# Editing a minibinder against a RidA family protein

The target was a RidA family protein from the Terrabacteria group.

Target sequence: MAVRHVNPEGLHRSPAFSQAVVVEQPAKTIYIGGQNGVDAEGRVVGPTVGEQARQALHNLATILESEGASLANIVHWTIAVVDGHAFDEGFAAFQQMWDPTDPPPAITVHVVAGLGPGFLVEIDAVAAV

Starting minibinder sequence: SREEDDKEIFMALMFLDIVGQNVGKISEKSKEHIVKFVQKVVDKIVKLIPELAEKYKEEIEKISDPDTSAQEIIRIALKIVREFLEIRRQQ

All structures and binding outcomes described here were computed, and none was measured.

Round 1. The D17N, I18L and K29R variant was set against the starting design, and its predicted binding was weaker. Asn17 kept the hydrogen bond to target Ser14, and Arg29 added one to the target's Gly84 backbone. Leu18 traded target Phe91 for Ile107, while binder Gln21 lost target Phe17. The lost aromatic packing may have outweighed the gains, and the starting design remained the running best.

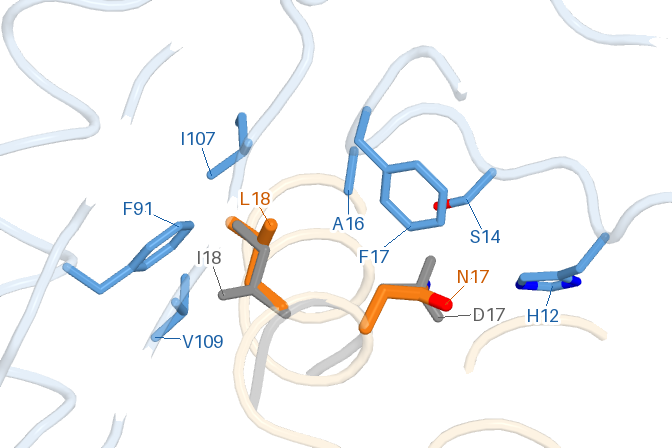
I18L and D17N are shown near target Ser14, Ala16, Phe91 and Ile107, with old side chains gray, new ones orange and target residues blue. These views use one predicted model apiece and draw its polar contacts as dashes; a bond that most other predictions lack is treated as absent in the text.

Round 2. The binder was changed by F10R, M11I and S30Q, and predicted binding suffered. Phe10 had rested on target Pro15 and Pro100, Met11 had touched target Phe91 and Gln95, and Ser30 had hydrogen-bonded to target Asp83 and Gly84. The variant could not be placed reliably on the target, so its contacts offered no explanation.

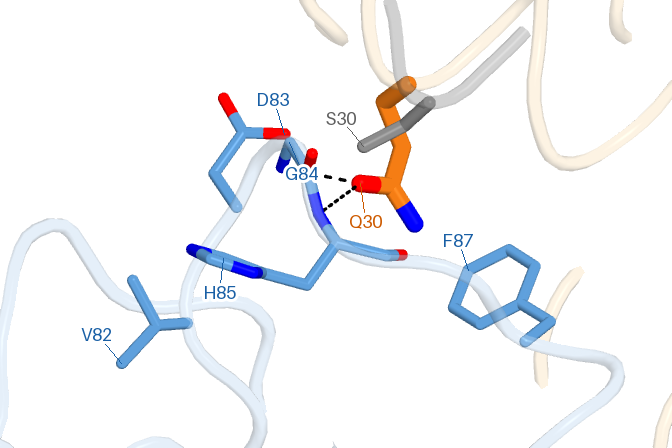
S30Q is shown beside target Asp83, Gly84 and Phe87.

Round 3. Put simply, D17G, N22D and R82E made the binder stick less tightly in the prediction. Glycine, having no side chain, gave up the hydrogen bond to target Ser14. Asp22 lost the bond to the target's Val109 backbone, perhaps because aspartate lacks asparagine's hydrogen-bond donor. Glu82 dropped a faint contact with target His12.

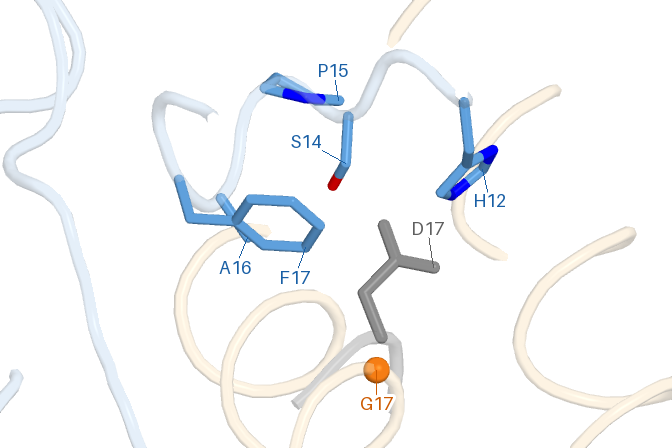
D17G is shown near target Ser14, Pro15 and Ala16.

Round 4. Bearing I18Y, K25Y and F37R, the binder was predicted to bind less strongly. Ile18 had sat among target Ala16, Phe91 and Val109, Lys25 had grazed target Asp83 and Val111, and Phe37 had leaned on target Asp88. No dependable complex emerged to show what their replacements did.

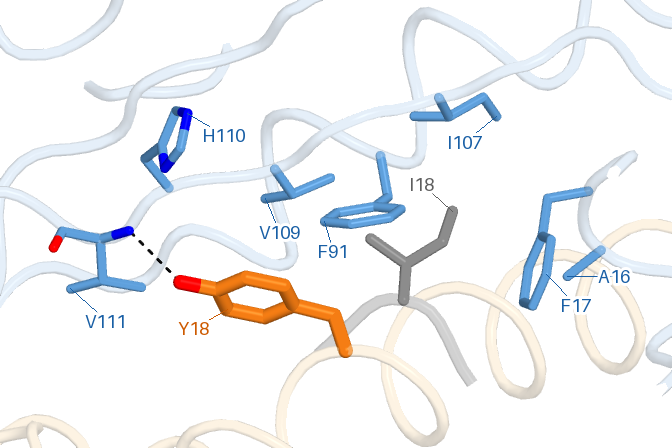
I18Y is shown among target Ala16, Phe91, Ile107 and Val109.

Round 5. The F15A, S27K and R82A variant was compared with the running best, and its computed binding was far poorer. Its placement was uncertain, but the old contacts suggested possible costs. Ala15 lacked the ring that had lain against target Phe87, Asp88 and Phe91, and Lys27 lacked the hydroxyl that had bonded to target Asp83. Arg82 had only brushed target His12.

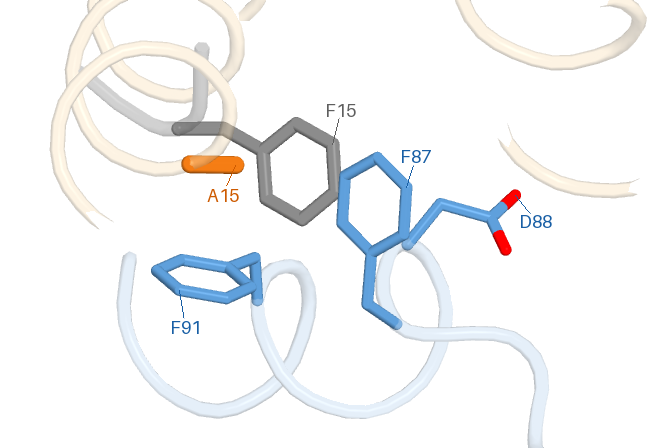
F15A is shown beside target Phe87, Asp88 and Phe91.

Round 6. The binder received F37Y alone, and predicted binding improved. Tyr37, on the second helix, lay against target Asp88 just as phenylalanine had. A ring with a polar hydroxyl may suit that charged neighbour better, although no new hydrogen bond appeared to explain the gain. F37Y was carried forward in the new running best.

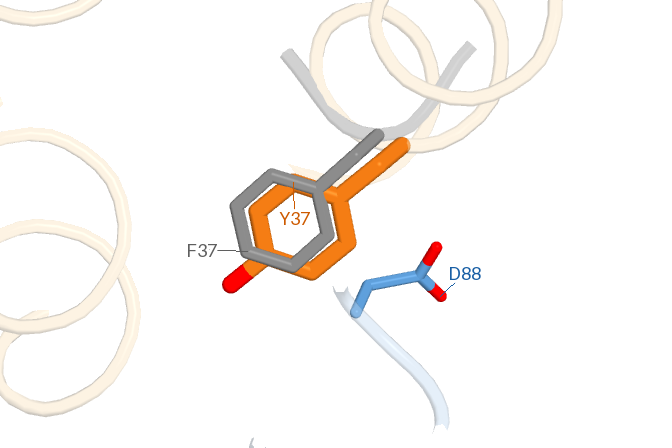
F37Y is shown next to target Asp88.

Round 7. Together, M11W, I18L and Q21M made the binder stick far more tightly in the prediction. In the running best, Met11 had touched target Gln95 and Pro100, whereas Trp11 spread across target Phe91, Phe94, Gln95 and Trp98. Leu18 exchanged target Val109 for Ile107 while keeping Ala16 and Phe91. Met21 settled against target Phe17, which glutamine had only skimmed, and binder Phe10 gained target Trp98. Fuller nonpolar cover of these aromatic rings was a plausible cause, though no edit could be credited alone. All three were carried forward.

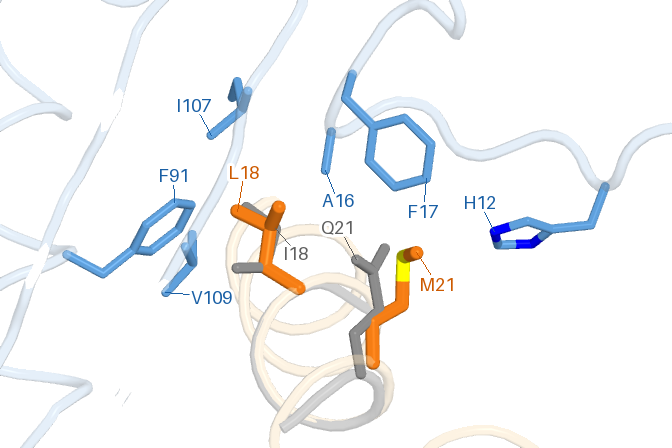
I18L and Q21M are shown near target Ala16, Phe17, Phe91 and Ile107.

Round 8. Carrying F15Y, the binder was expected to bind less strongly. Tyr15 kept the contacts with target Phe87, Asp88 and Phe91 and added a hydrogen bond to the Asp88 backbone. However, binder Phe10 lost target Trp98, and binder Trp11 traded target Phe94 for Pro100. Accommodating a hydroxyl beside the target's nonpolar rings may have cost more than the bond repaid.

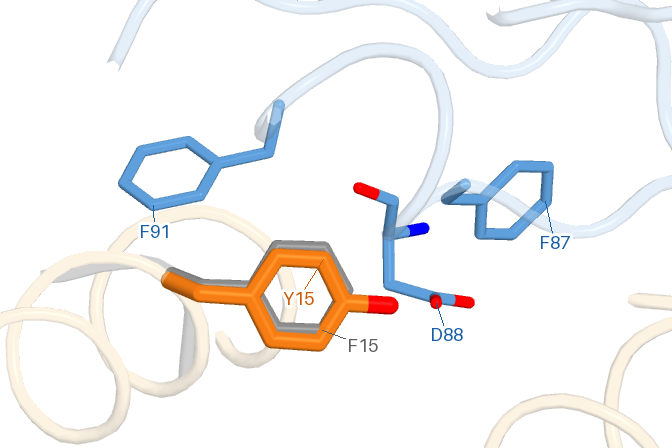
F15Y is shown with target Phe87, Asp88 and Phe91.

Round 9. The F10L, I26V and K40R variant was set against the running best, and its modelled binding was superior. Leu10 kept target Pro15 and Trp98, and Val26, in the binder's loop, firmed up a marginal contact with target Phe87. Where Lys40 had lacked a stable partner, Arg40 formed a salt bridge with target Asp88, a pairing that suits arginine's broad, positively charged tip. Binder Lys7 also gained target Trp98 and Pro100. The three edits, their separate shares unknown, entered the running best.

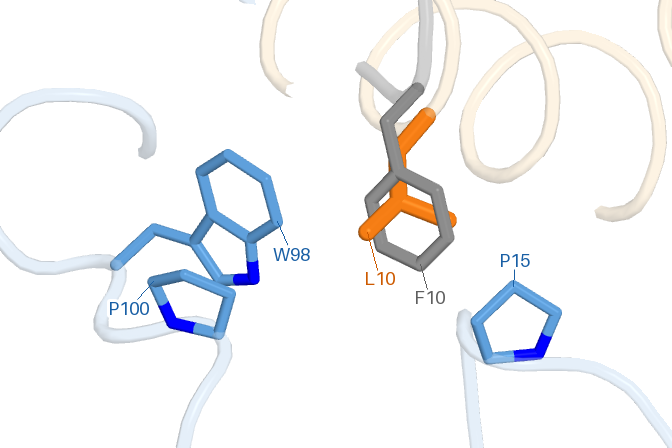
F10L is shown near target Pro15, Trp98 and Pro100.

Round 10. The updated binder was changed by F15Y, and a large drop in predicted binding followed. Tyr15 touched the same target residues as phenylalanine, this time without a hydrogen bond. Binder Lys7 and Leu10 lost target Trp98, and binder Trp11 lost target Phe94, as contacts shifted toward target Pro100. The hydroxyl may have altered how the first helix sat.

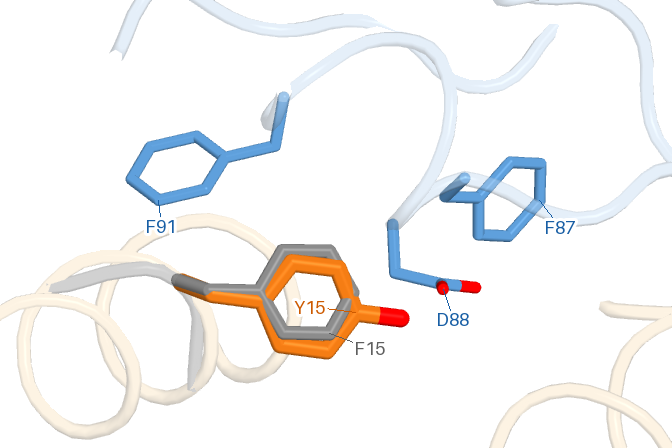
F15Y is shown against target Phe87, Asp88 and Phe91.

Round 11. In plain terms, N22G loosened the binder's predicted hold. Asn22 had touched target Val109 and hydrogen-bonded to its backbone, whereas Gly22 only grazed target Val109, His110 and Val111. Some first-helix contacts with target Phe94 and Trp98 also disappeared. The missing bond was a likely cost, and glycine's flexibility may have added to it.

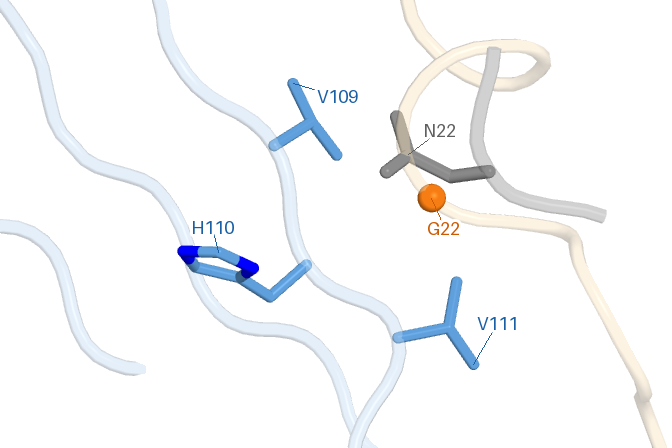
N22G is shown beside target Val109, His110 and Val111.

Round 12. Bearing F15Y, K29E and K47E, the binder was predicted to bind more weakly. Tyr15 retained target Phe87, Asp88 and Phe91, Glu29 still touched target Gly84, and binder position 47 had no lasting contact either way. These contacts did not explain the decline, though it agreed with the earlier results for F15Y alone.

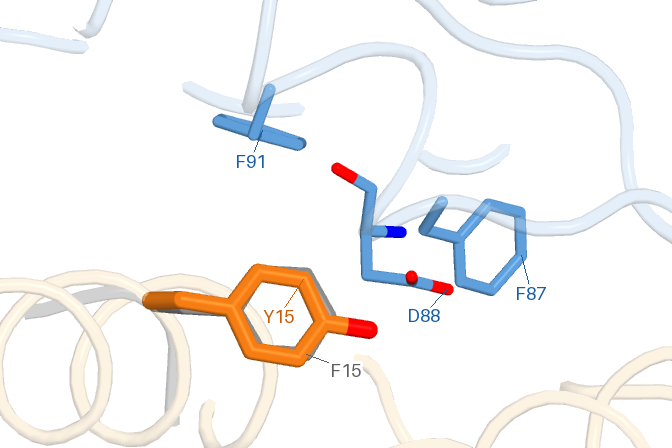
F15Y is shown near target Phe87, Asp88 and Phe91.

Round 13. The I74V variant was weighed against the running best, and its predicted binding was about the same. Neither side chain at this fourth-helix position made steady contact with the target, which probably made the trimming harmless. Binder Val19 gained target Phe87 and binder Asn22 gained target Val111 without evident benefit, and the edit was not kept.

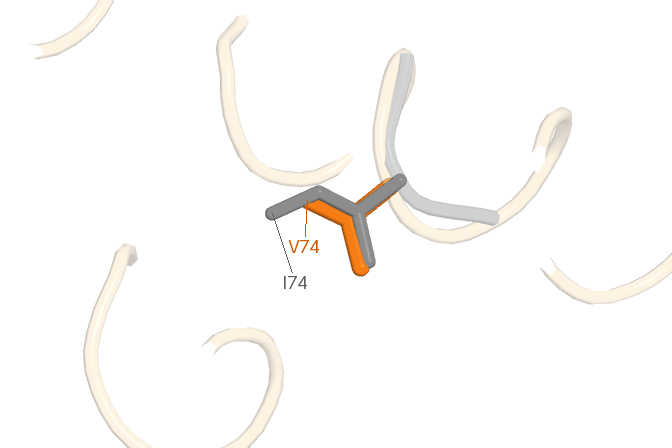
I74V is shown with no target residue close enough to draw.

Round 14. The binder was changed by D17R, V19M and Y37K, and computed binding fell sharply. The edits replaced the aspartate bonded to target Ser14, enlarged a valine that had no steady contact, and removed the ring lying on target Asp88. With no trustworthy placement for the variant, the cause remained unresolved.

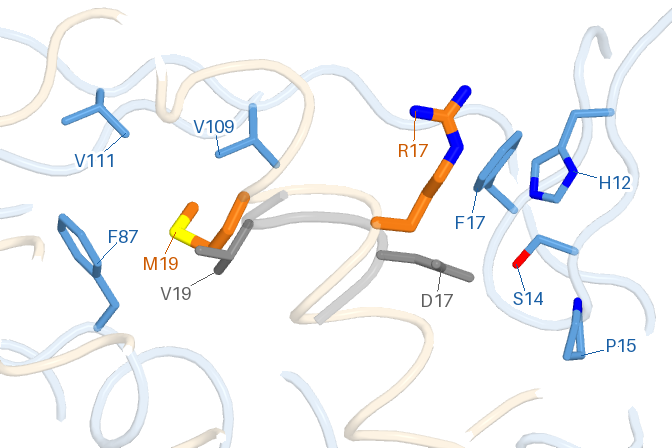
D17R and V19M are shown near target Ser14, Phe17, Phe87 and Val109.

Round 15. Put simply, M14V, R40Q and R82I made the binder stick far less tightly in the prediction. Val14 kept target Pro15, Ala16 and Phe91 but lost Trp98, probably because valine lacks methionine's reach. Neutral Gln40 gave up the salt bridge to target Asp88, and Ile82 lost a glancing contact with target His12. Neighbouring first-helix residues also shed contacts with target Phe94 and Trp98.

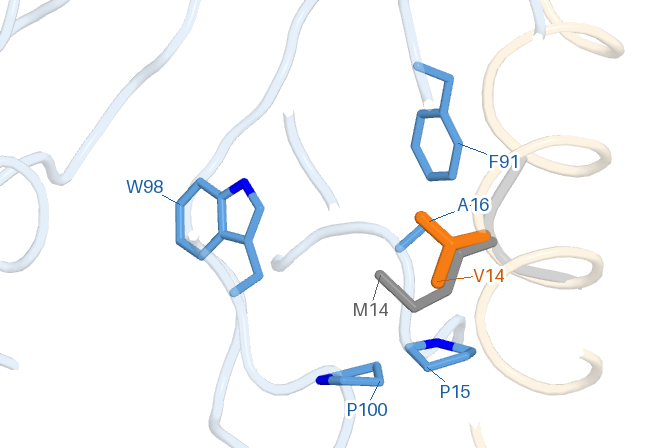
M14V is shown among target Pro15, Ala16, Phe91 and Trp98.

Round 16. With N22P, R40K and Q71R, the binder was expected to bind less strongly. Pro22 touched target Val109 and Val111 but could not donate asparagine's hydrogen bond, and proline tends to disrupt helices. Lys40 lost the salt bridge to target Asp88, suggesting that positive charge alone was not enough to form it. Binder position 71 had no stable target partner before or after.

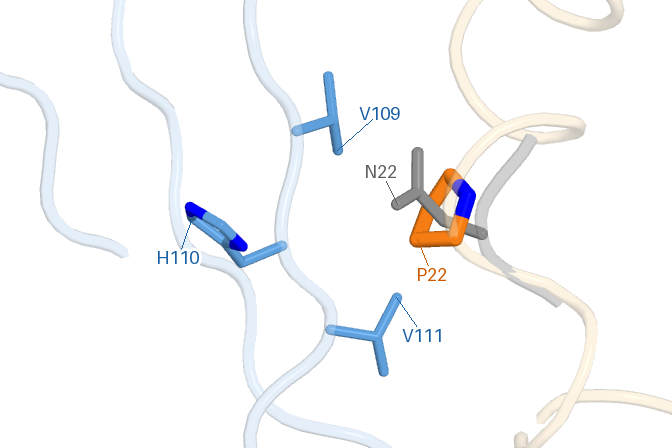
N22P is shown beside target Val109, His110 and Val111.

Round 17. The F15K, D17E and V19E variant was set against the running best, and its modelled binding was far inferior. Lys15 still lay against target Phe87, Asp88 and Phe91, and Glu19 newly touched target Phe87. Glu17 hydrogen-bonded to target His12 instead of Ser14. Placing charges on a largely nonpolar patch may have been costly, since charged groups resist losing their surrounding water.

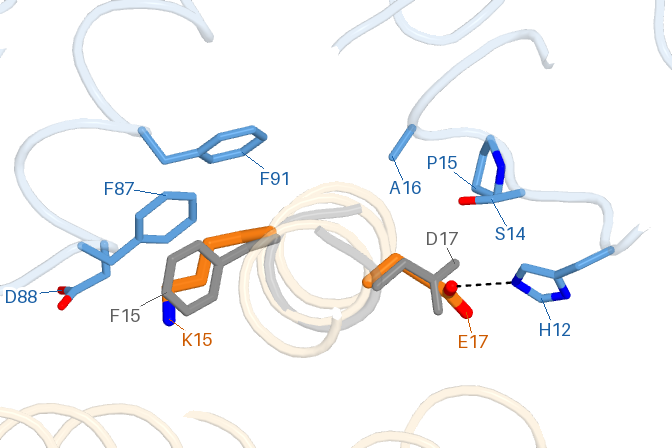
F15K and D17E are shown near target His12, Ser14, Phe87 and Phe91.

Round 18. Bearing F15A, L18F and M21S, the binder was predicted to bind far less strongly. Ala15 kept target Phe91 but lost Phe87 and Asp88, and Ser21 no longer held target Phe17. Phe18 met the same target residues as leucine had in the running best: Ala16, Phe91, Ile107 and Val109. Its extra bulk apparently could not make up for the packing lost on either side.

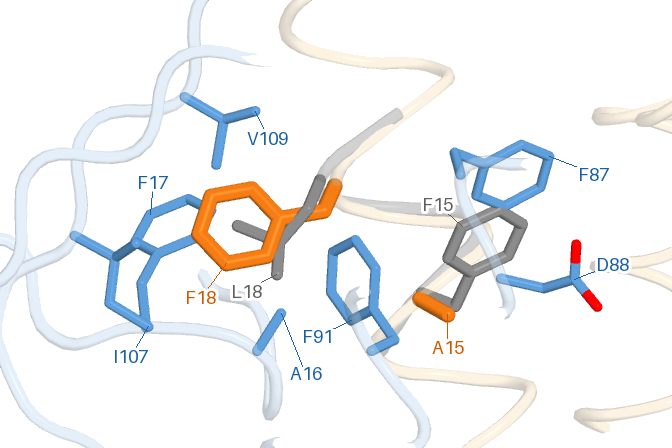
L18F and F15A are shown among target Ala16, Phe87, Phe91 and Ile107.

The best design overall came from round 9 and carried F10L, M11W, I18L, Q21M, I26V, F37Y and K40R. It was predicted to bind far better than the starting design, with a confidently modelled interface.

Final sequence: SREEDDKEILWALMFLDLVGMNVGKVSEKSKEHIVKYVQRVVDKIVKLIPELAEKYKEEIEKISDPDTSAQEIIRIALKIVREFLEIRRQQ

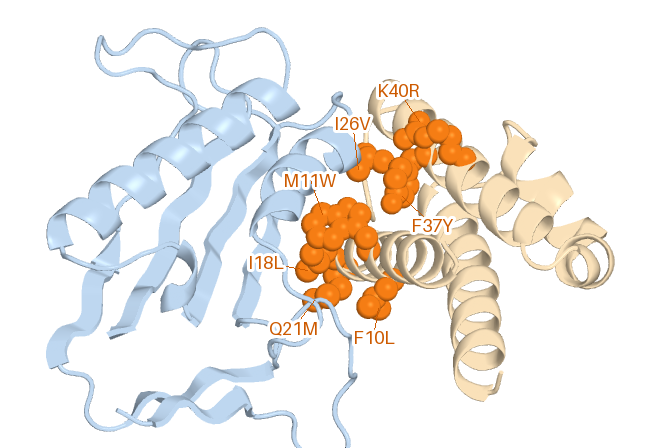
The whole final complex is shown with the target pale blue, the binder pale orange and the side chains that differ from the start as orange spheres.

The predictions favored a binder whose first helix laid nonpolar side chains over the target's aromatic surface. That meant a broad tryptophan at binder position 11 against target Phe91, Phe94 and Trp98, a long methionine at 14 spanning target Pro15 and Trp98, and phenylalanine at 15 against target Phe87 and Phe91. Binder Leu10, Leu18 and Met21, with Val26 in the loop, extended this face. Most of these choices were tested only in combination, and the preference for Phe15 over tyrosine had the most direct support.

Around that face, the predictions favored specific polar partners. Binder Asp17 bonded to target Ser14, binder Asn22 to the target's Val109 backbone, and binder Ser27 and Ser30 to target Asp83. Target Asp88 was best served by tyrosine at binder position 37 and arginine at 40.

The predictions argued against tyrosine at binder position 15 and glycine at 22. Less directly, through combined edits, they also argued against small or charged residues at 15, short side chains at 14 and 21, and replacing Asp17, Asn22 or Arg40.